# Designing a minibinder against a DUF86 protein

A phenylalanine on a loop, beside a methionine-rich helix, marks the binding site on this target, a DUF86 domain-containing protein from Pseudomonadota. The binder is a three-helix miniprotein of 71 residues. All structures and outcomes here are computed predictions, not laboratory measurements.

Target sequence: MTSLDELRLSDFLQHILDAIERCQRYTSGMDEARFCDDEKTQDAQDAVIRTFEIIGEASNNITKRFPDFAGEHPEIPWRMAIGMRNMLAHGYFTLNLSAIWTTIHRDLPSLHRNLRVLADLIDNQA

Starting binder: QPSGGGAFAELFEQAYNRLADLFERLARGIREGDEEEAEEALEIIEDILEDMDEEQREDFLRFLERRRARQ

Predicted complex (target, then binder):
Amino acid sequence: MTSLDELRLSDFLQHILDAIERCQRYTSGMDEARFCDDEKTQDAQDAVIRTFEIIGEASNNITKRFPDFAGEHPEIPWRMAIGMRNMLAHGYFTLNLSAIWTTIHRDLPSLHRNLRVLADLIDNQA
Amino acid sequence: QPSGGGAFAELFEQAYNRLADLFERLARGIREGDEEEAEEALEIIEDILEDMDEEQREDFLRFLERRRARQ
Repeated sequence: MTSLDELRLSDFLQHILDAIERCQRYTSGMDEARFCDDEKTQDAQDAVIRTFEIIGEASNNITKRFPDFAGEHPEIPWRMAIGMRNMLAHGYFTLNLSAIWTTIHRDLPSLHRNLRVLADLIDNQA
Repeated sequence: QPSGGGAFAELFEQAYNRLADLFERLARGIREGDEEEAEEALEIIEDILEDMDEEQREDFLRFLERRRARQ
């Protein structure tokens, strides 16, 4: 992997990390009932959905441009992240907001930790 | 109880089920001669599948096969 490729990969990983951090900020100070209230929190809901699209888009770029890297790290849910972006990109589906809330607070912290480790490893190689 | 991916996996499966529902909507539209319903379902299906690569399409098709087998 060239130094330019390592910068591109590090950028994609950072996009995912930033998106997860945004999800956490957008839901900060809420509980699930507040997040799921369409009348009061639609801006936060839309912002979260946008971050899921960013995660999926960056994941898609990583799997296409760096397939060996993606294959070496099956602990990262590449397939699911990409699939979520594919489902969300056209606005045809409304998703269960409670399931989105649970994903943000149960699964995304672990994803962030795993991706931070990988990003740090790449940065140390550069 | 979360397993194999927790809430993210459940959310992803929910999205795949909605796409599978569109395929059933398309088939029903064709069977009943409802051309507008069939065309609407097909347009959405095509938009979503166009963003998928071959591996992703194969993954969804395996999901669709498993879902049909359970019915």

Each design changes binder residues in the parent sequence, the best so far, and is compared with it.

## Design 1

What do F12Y, Q14G, R18Y and D59Y do? Binder Phe12 lies against target Arg79, Met80, Gly83 and Met84. Gln14 and Arg18 hydrogen-bond to the target's loop backbone, and Asp59 forms a salt bridge with its Arg79.

Result: Predicted affinity is far lower, and the parent stays. No reliable pose emerges, so the cause is unclear.

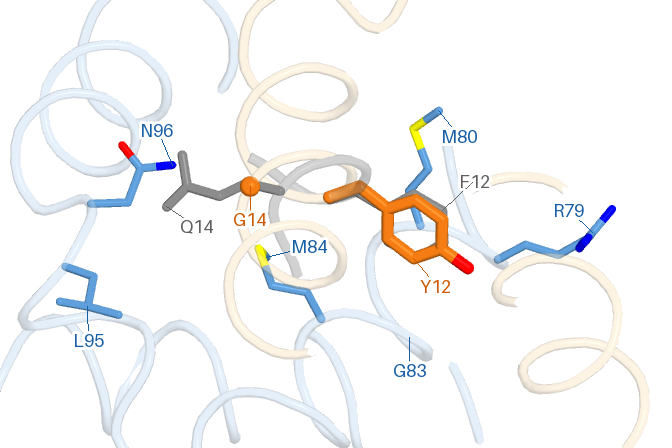
F12Y and Q14G near target Met80, Met84 and Asn96, with old side chains gray, new ones orange and target residues blue. These views use one predicted model apiece and draw its polar contacts as dashes; the discussion ignores those that don't recur across predictions.

## Design 2

How do P2G, Y16W, Q56I and D59E fare? Binder Pro2 has no steady contact, Tyr16 touches target Met87, Gln56 meets target Ile82 and Asn86, and Asp59 pairs with target Arg79.

Result: The design scores far below the parent and cannot be placed confidently. Tryptophan's bulk or the loss of glutamine's hydrogen bond may contribute.

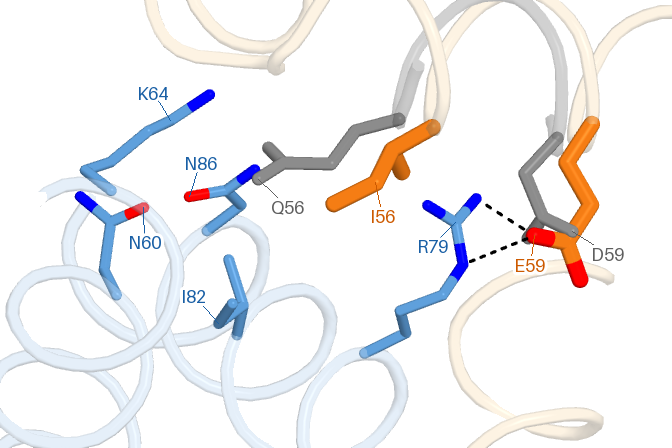
Q56I and D59E beside target Arg79, Ile82 and Asn86.

## Design 3

What follows from I44Y, D47M and D59W? Binder Ile44 rests on target Tyr92, Asp47 hydrogen-bonds to target His90 and Tyr92, and Asp59 pairs with target Arg79.

Result: A much weaker binder is expected, with an uncertain pose. Replacing two acids with hydrophobic side chains plausibly sacrifices useful polar contacts.

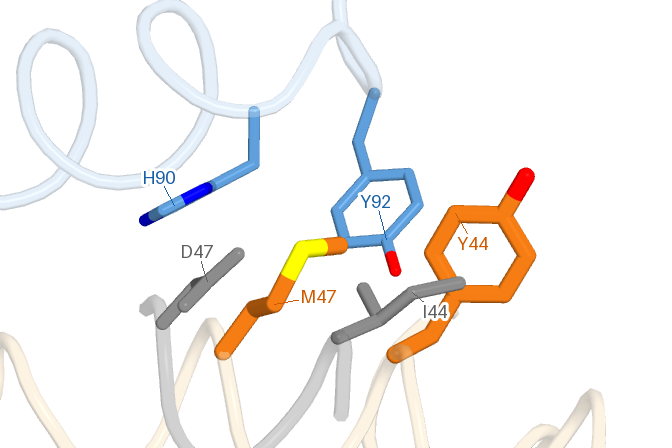
D47M and I44Y with target His90 and Tyr92.

## Design 4

What about A7P, F8L, Q14E and R18Q? Binder Ala7 touches target Thr102 and Thr103, while Phe8 sits among target Pro77, Met80, Ala81, Met84, Thr103 and Asp107. Gln14 and Arg18 bond to the target backbone at Asn96 and Thr94, respectively.

Result: Predicted affinity is lower. Both bonds to the loop survive, but binder Leu8 misses target Met80, Ala81 and Met84, suggesting an underfilled pocket.

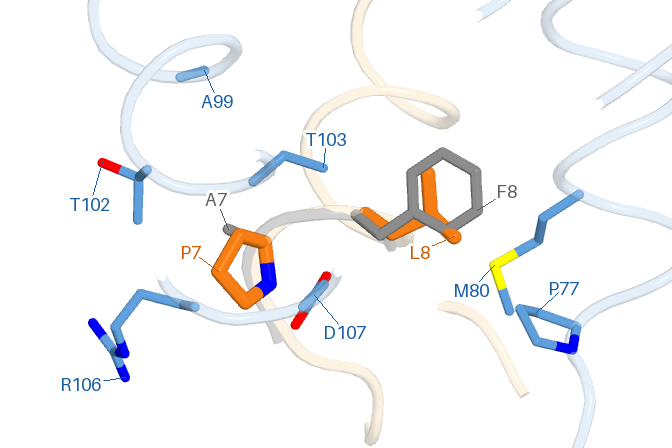
F8L and A7P among target Pro77, Met80, Thr103 and Asp107.

## Design 5

How do F12L, R18Q and Q56T compare? Binder Phe12 covers the target helix around Gly83, Arg18 meets target Phe93 and Thr94, and Gln56 meets target Ile82 and Asn86.

Result: The set is predicted to be roughly neutral and is not kept. Binder Leu12 still covers target Gly83 and Met84, and Thr56 touches target Asn86 without a hydrogen bond. Gln18 preserves arginine's contacts, so the binder seems not to need a charge there.

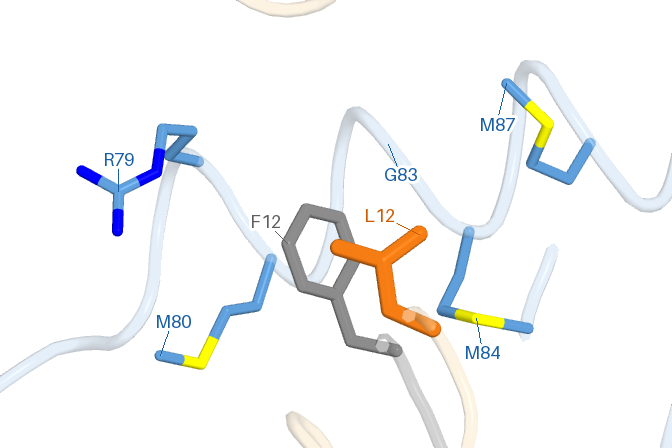
F12L against target Met80, Gly83 and Met84.

## Design 6

What happens with G6T, F8L, I44M and Q56T? Binder Gly6 grazes target Asp107, and Phe8 fills the neighbouring pocket. Ile44 touches target Tyr92, and Gln56 bonds to target Asn86.

Result: The combination is predicted to be strongly deleterious. There is no dependable pose to explain why, though design 4 also casts suspicion on F8L.

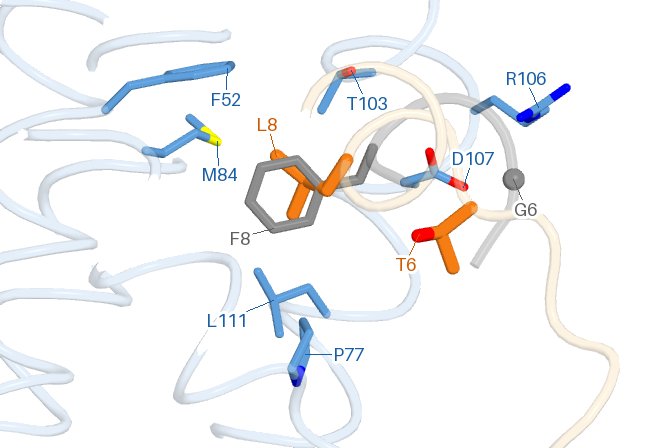
F8L and G6T near target Met84, Thr103 and Asp107.

## Design 7

What is the effect of G5H, G6K, F12E and I48A? Both binder glycines brush target Asp107, Phe12 covers target Met80 and Met84, and Ile48 contacts target Met87, Tyr92 and Phe93.

Result: This scores far below the parent, with no trustworthy pose. Burying glutamate against methionines is probably costly, and alanine offers the target's rings little surface.

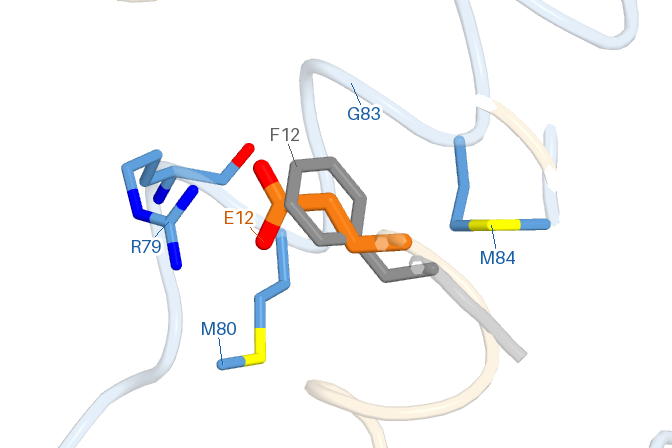
F12E modelled beside target Arg79, Met80, Gly83 and Met84.

## Design 8

Where do A9S, F12L, R18Q and L19F lead? Binder Ala9 and Phe12 both touch target Met80, Arg18 meets target Phe93 and Thr94, and Leu19 touches target Met87.

Result: Predicted affinity is far higher, and this becomes the parent sequence. Binder Phe19 spans target Met87 and Phe93, Ser9 and Leu12 retain target Met80, and the unchanged Phe8 now reaches target Phe52 and Ile55.

F12L and R18Q also appear in the neutral design 5, which makes L19F a plausible contributor: an aromatic ring packs well against both methionine sulfur and another ring. Its effect is not isolated, however.

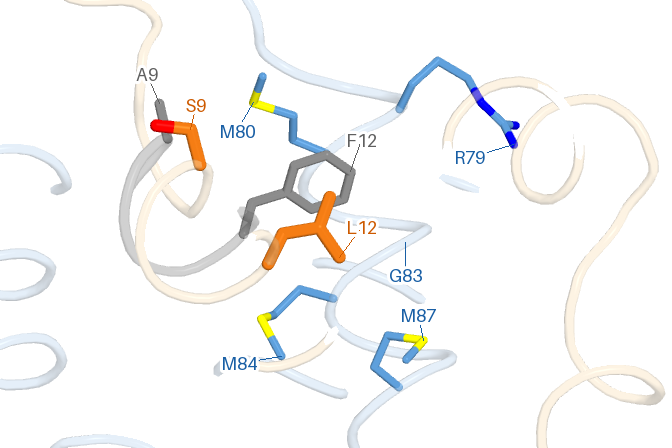
F12L and A9S by target Met80, Gly83 and Met84.

## Design 9

What do S9F, Y16L and I44M bring? Binder Ser9, Tyr16 and Ile44 touch target Met80, Met87 and Tyr92, respectively.

Result: The design is expected to be a stronger binder, and all three changes carry forward. Each position keeps its partner. Binder Ala7 gains backbone hydrogen bonds to target Thr103 and Asp107, while Phe8 loses target Phe52 and Ile55. Nonpolar side chains may suit the target methionines better than hydroxyl-bearing ones, but no single change can be credited.

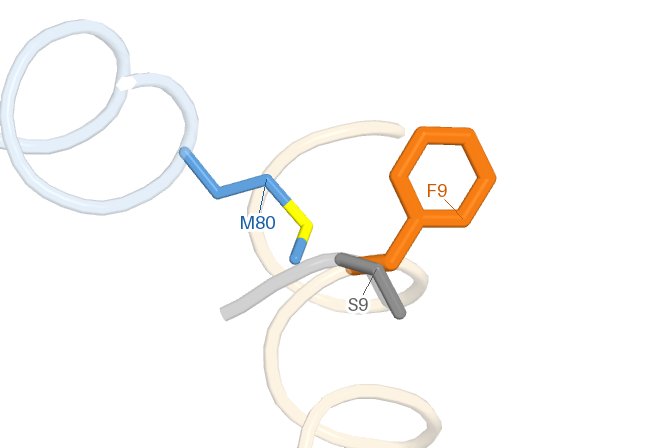
S9F next to target Met80.

## Design 10

How does the binder respond to F8I, L22F, D51F and Q56E? Its Phe8 occupies the pocket, Leu22 touches target Phe93, and Gln56 bonds to target Asn86. Asp51 forms a salt bridge with target Arg85 and a hydrogen bond with target His90.

Result: Predicted affinity is much lower. The binder shifts, its Ile8 packs only against target Met80, and the Arg85 salt bridge disappears. Poor pocket filling and the missing charge pair probably outweigh binder Phe22's added contact with target Tyr92.

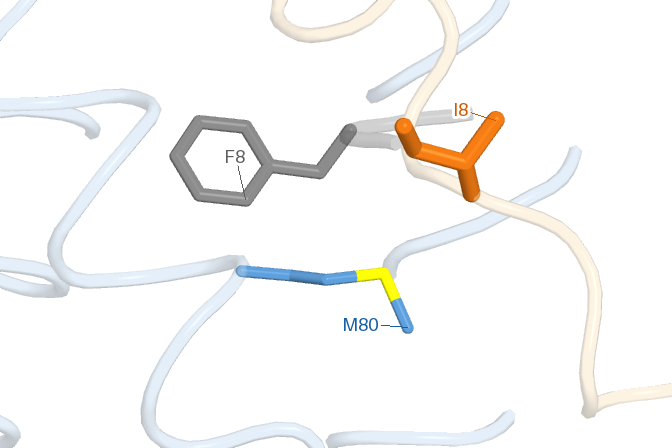
F8I, with old and new side chains overlaid beside target Met80.

## Design 11

What comes of F8S, Q14V, F19M and Q56H? Binder Phe8 fills the pocket and Phe19 spans target Met87 and Phe93. Gln14 and Gln56 hydrogen-bond to target Asn96 and Asn86, respectively.

Result: A far weaker binder is predicted, and its placement is uncertain. Serine is probably too small and polar for the pocket, though the other changes may matter too.

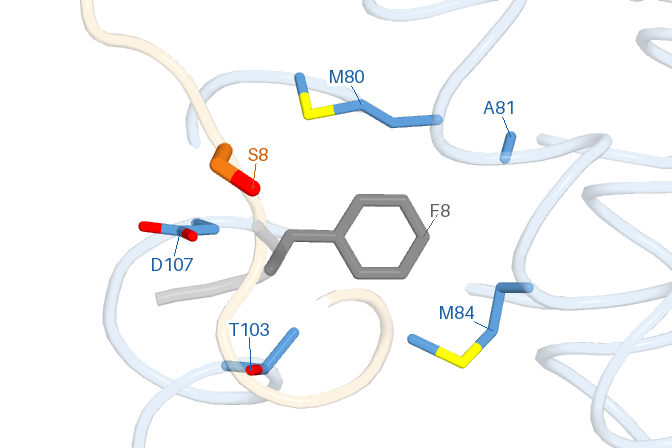
F8S modelled among target Met80, Ala81, Met84 and Thr103.

## Design 12

How do I48V, D53N and Q56T perform? Binder Ile48 leans on target Tyr92 and Phe93, Asp53 pairs with target Lys64, and Gln56 meets target Ile82 and Asn86.

Result: The design scores below the parent. Binder Val48 keeps both aromatic partners, but the salt bridge to target Lys64 and the hydrogen bond to target Asn86 vanish. Since Q56T is tolerated in design 5, several small losses may be adding up.

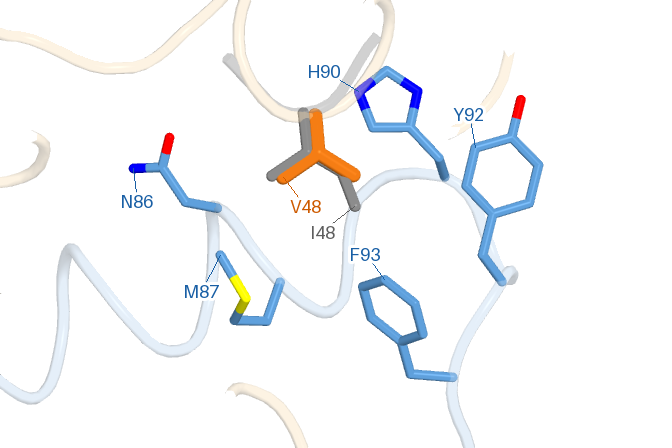
I48V near target Met87, Tyr92 and Phe93.

## Design 13

What about P2I, Q14E and A15L? Binder Pro2 lacks a lasting contact, Gln14 bonds to the backbone of target Asn96, and Ala15 touches only target Met87.

Result: The set is predicted to be beneficial and gives the new parent sequence. Binder Leu15 reaches target Met87, Leu88 and Phe93, Glu14 packs against and hydrogen-bonds to target Asn96, and Ile2 finds no steady partner. Leucine likely fills hydrophobic space that alanine leaves empty, although it is not tested alone.

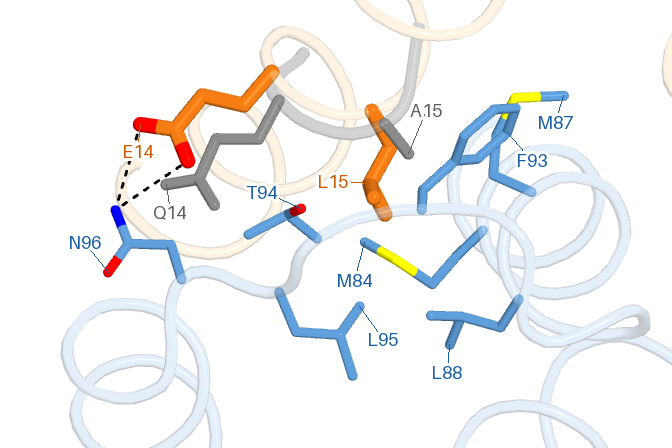
A15L and Q14E with target Met87, Leu88, Phe93 and Asn96.

## Design 14

What do G5K, A7Y and Q18I do? Binder Gly5 skims target Asp107, Ala7 sits against target Thr102, and Gln18 touches target Phe93 while bonding to the backbone of target Thr94.

Result: Predicted affinity falls far below the parent's, and no pose is convincing. Tyrosine may be too bulky here, and isoleucine's side chain cannot hydrogen-bond.

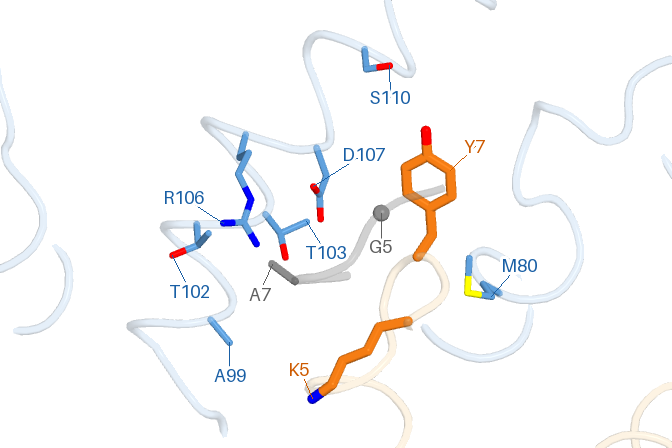
A7Y and G5K modelled near target Thr102, Thr103 and Asp107.

## Design 15

How do G6T, F8M and D53S fare? Binder Gly6 lightly contacts target Asp107, Phe8 fills the pocket, and Asp53 pairs with target Lys64.

Result: The design scores about level with the parent, which is retained. Binder Met8 keeps target Met80, Met84 and Thr103, perhaps because its flexible, unbranched chain adapts to the pocket. The salt bridge to target Lys64 is lost and seems dispensable here.

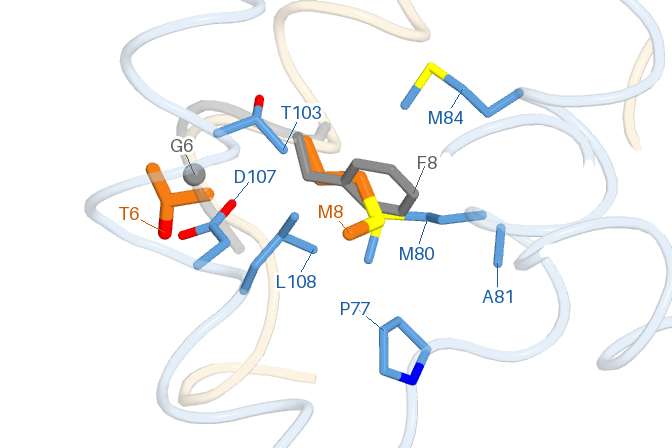
F8M and G6T among target Met80, Met84, Thr103 and Asp107.

## Design 16

What happens with F8L, L16W and F19V? Binder Phe8 sits in the pocket, Leu16 touches target Met87, and Phe19 bridges target Met87 and Phe93.

Result: These changes are predicted to be highly deleterious. Binder Val19 no longer reaches target Met87, Leu15 loses target Leu88, and Leu22 loses target Phe93. Binder Leu8 retains much of the pocket contact, so disturbed packing around its Trp16 and Val19 may share the blame.

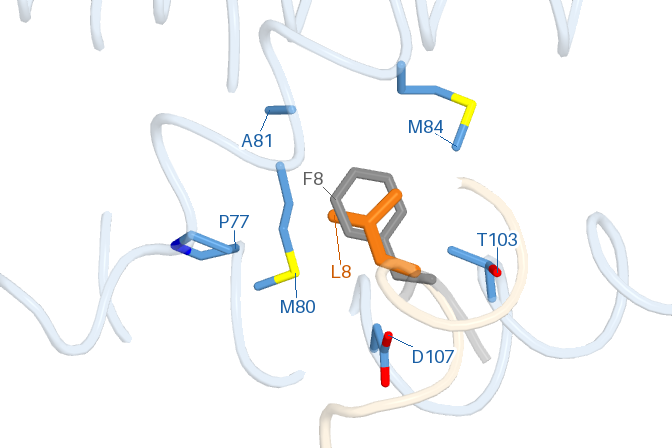
F8L by target Pro77, Met80, Met84 and Thr103.

## What does this target want from a binder?

Design 13 is the best overall, with predicted affinity far above the start. It carries P2I, A9F, F12L, Q14E, A15L, Y16L, R18Q, L19F and I44M.

Final binder: QISGGGAFFELLEELLNQFADLFERLARGIREGDEEEAEEALEMIEDILEDMDEEQREDFLRFLERRRARQ

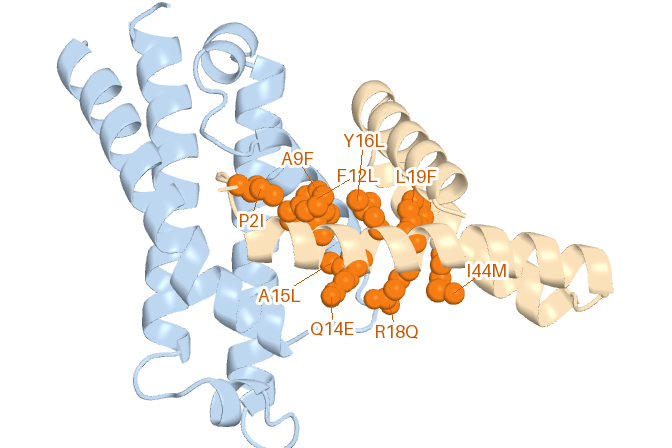
The final complex, with the target pale blue, the binder pale orange and side chains that differ from the start as orange spheres.

The predictions favor a continuous hydrophobic face on the binder's first helix. Phe8, or possibly methionine, fills the pocket between target Met80, Met84 and Thr103. Binder Phe9, Leu11, Leu12 and Leu16 cover the target's methionines, while Leu15 and Phe19 bridge target Met87 and Phe93. From the second helix, Met44 and Ile48 rest on target Tyr92.

Polar contacts border this face. Binder positions 14 and 18 suit side chains that hydrogen-bond to target Asn96 and Thr94. Binder Asp47 and Asp51 engage target His90, Tyr92 and Arg85, and Asp59 pairs with target Arg79.

The predictions disfavor leucine, isoleucine or serine at binder position 8, polar groups at 12, tryptophan at 16, smaller side chains at 19 or 48, and replacing Asp47, Asp51 or Asp59. Because every design combines changes, each of these preferences remains an inference.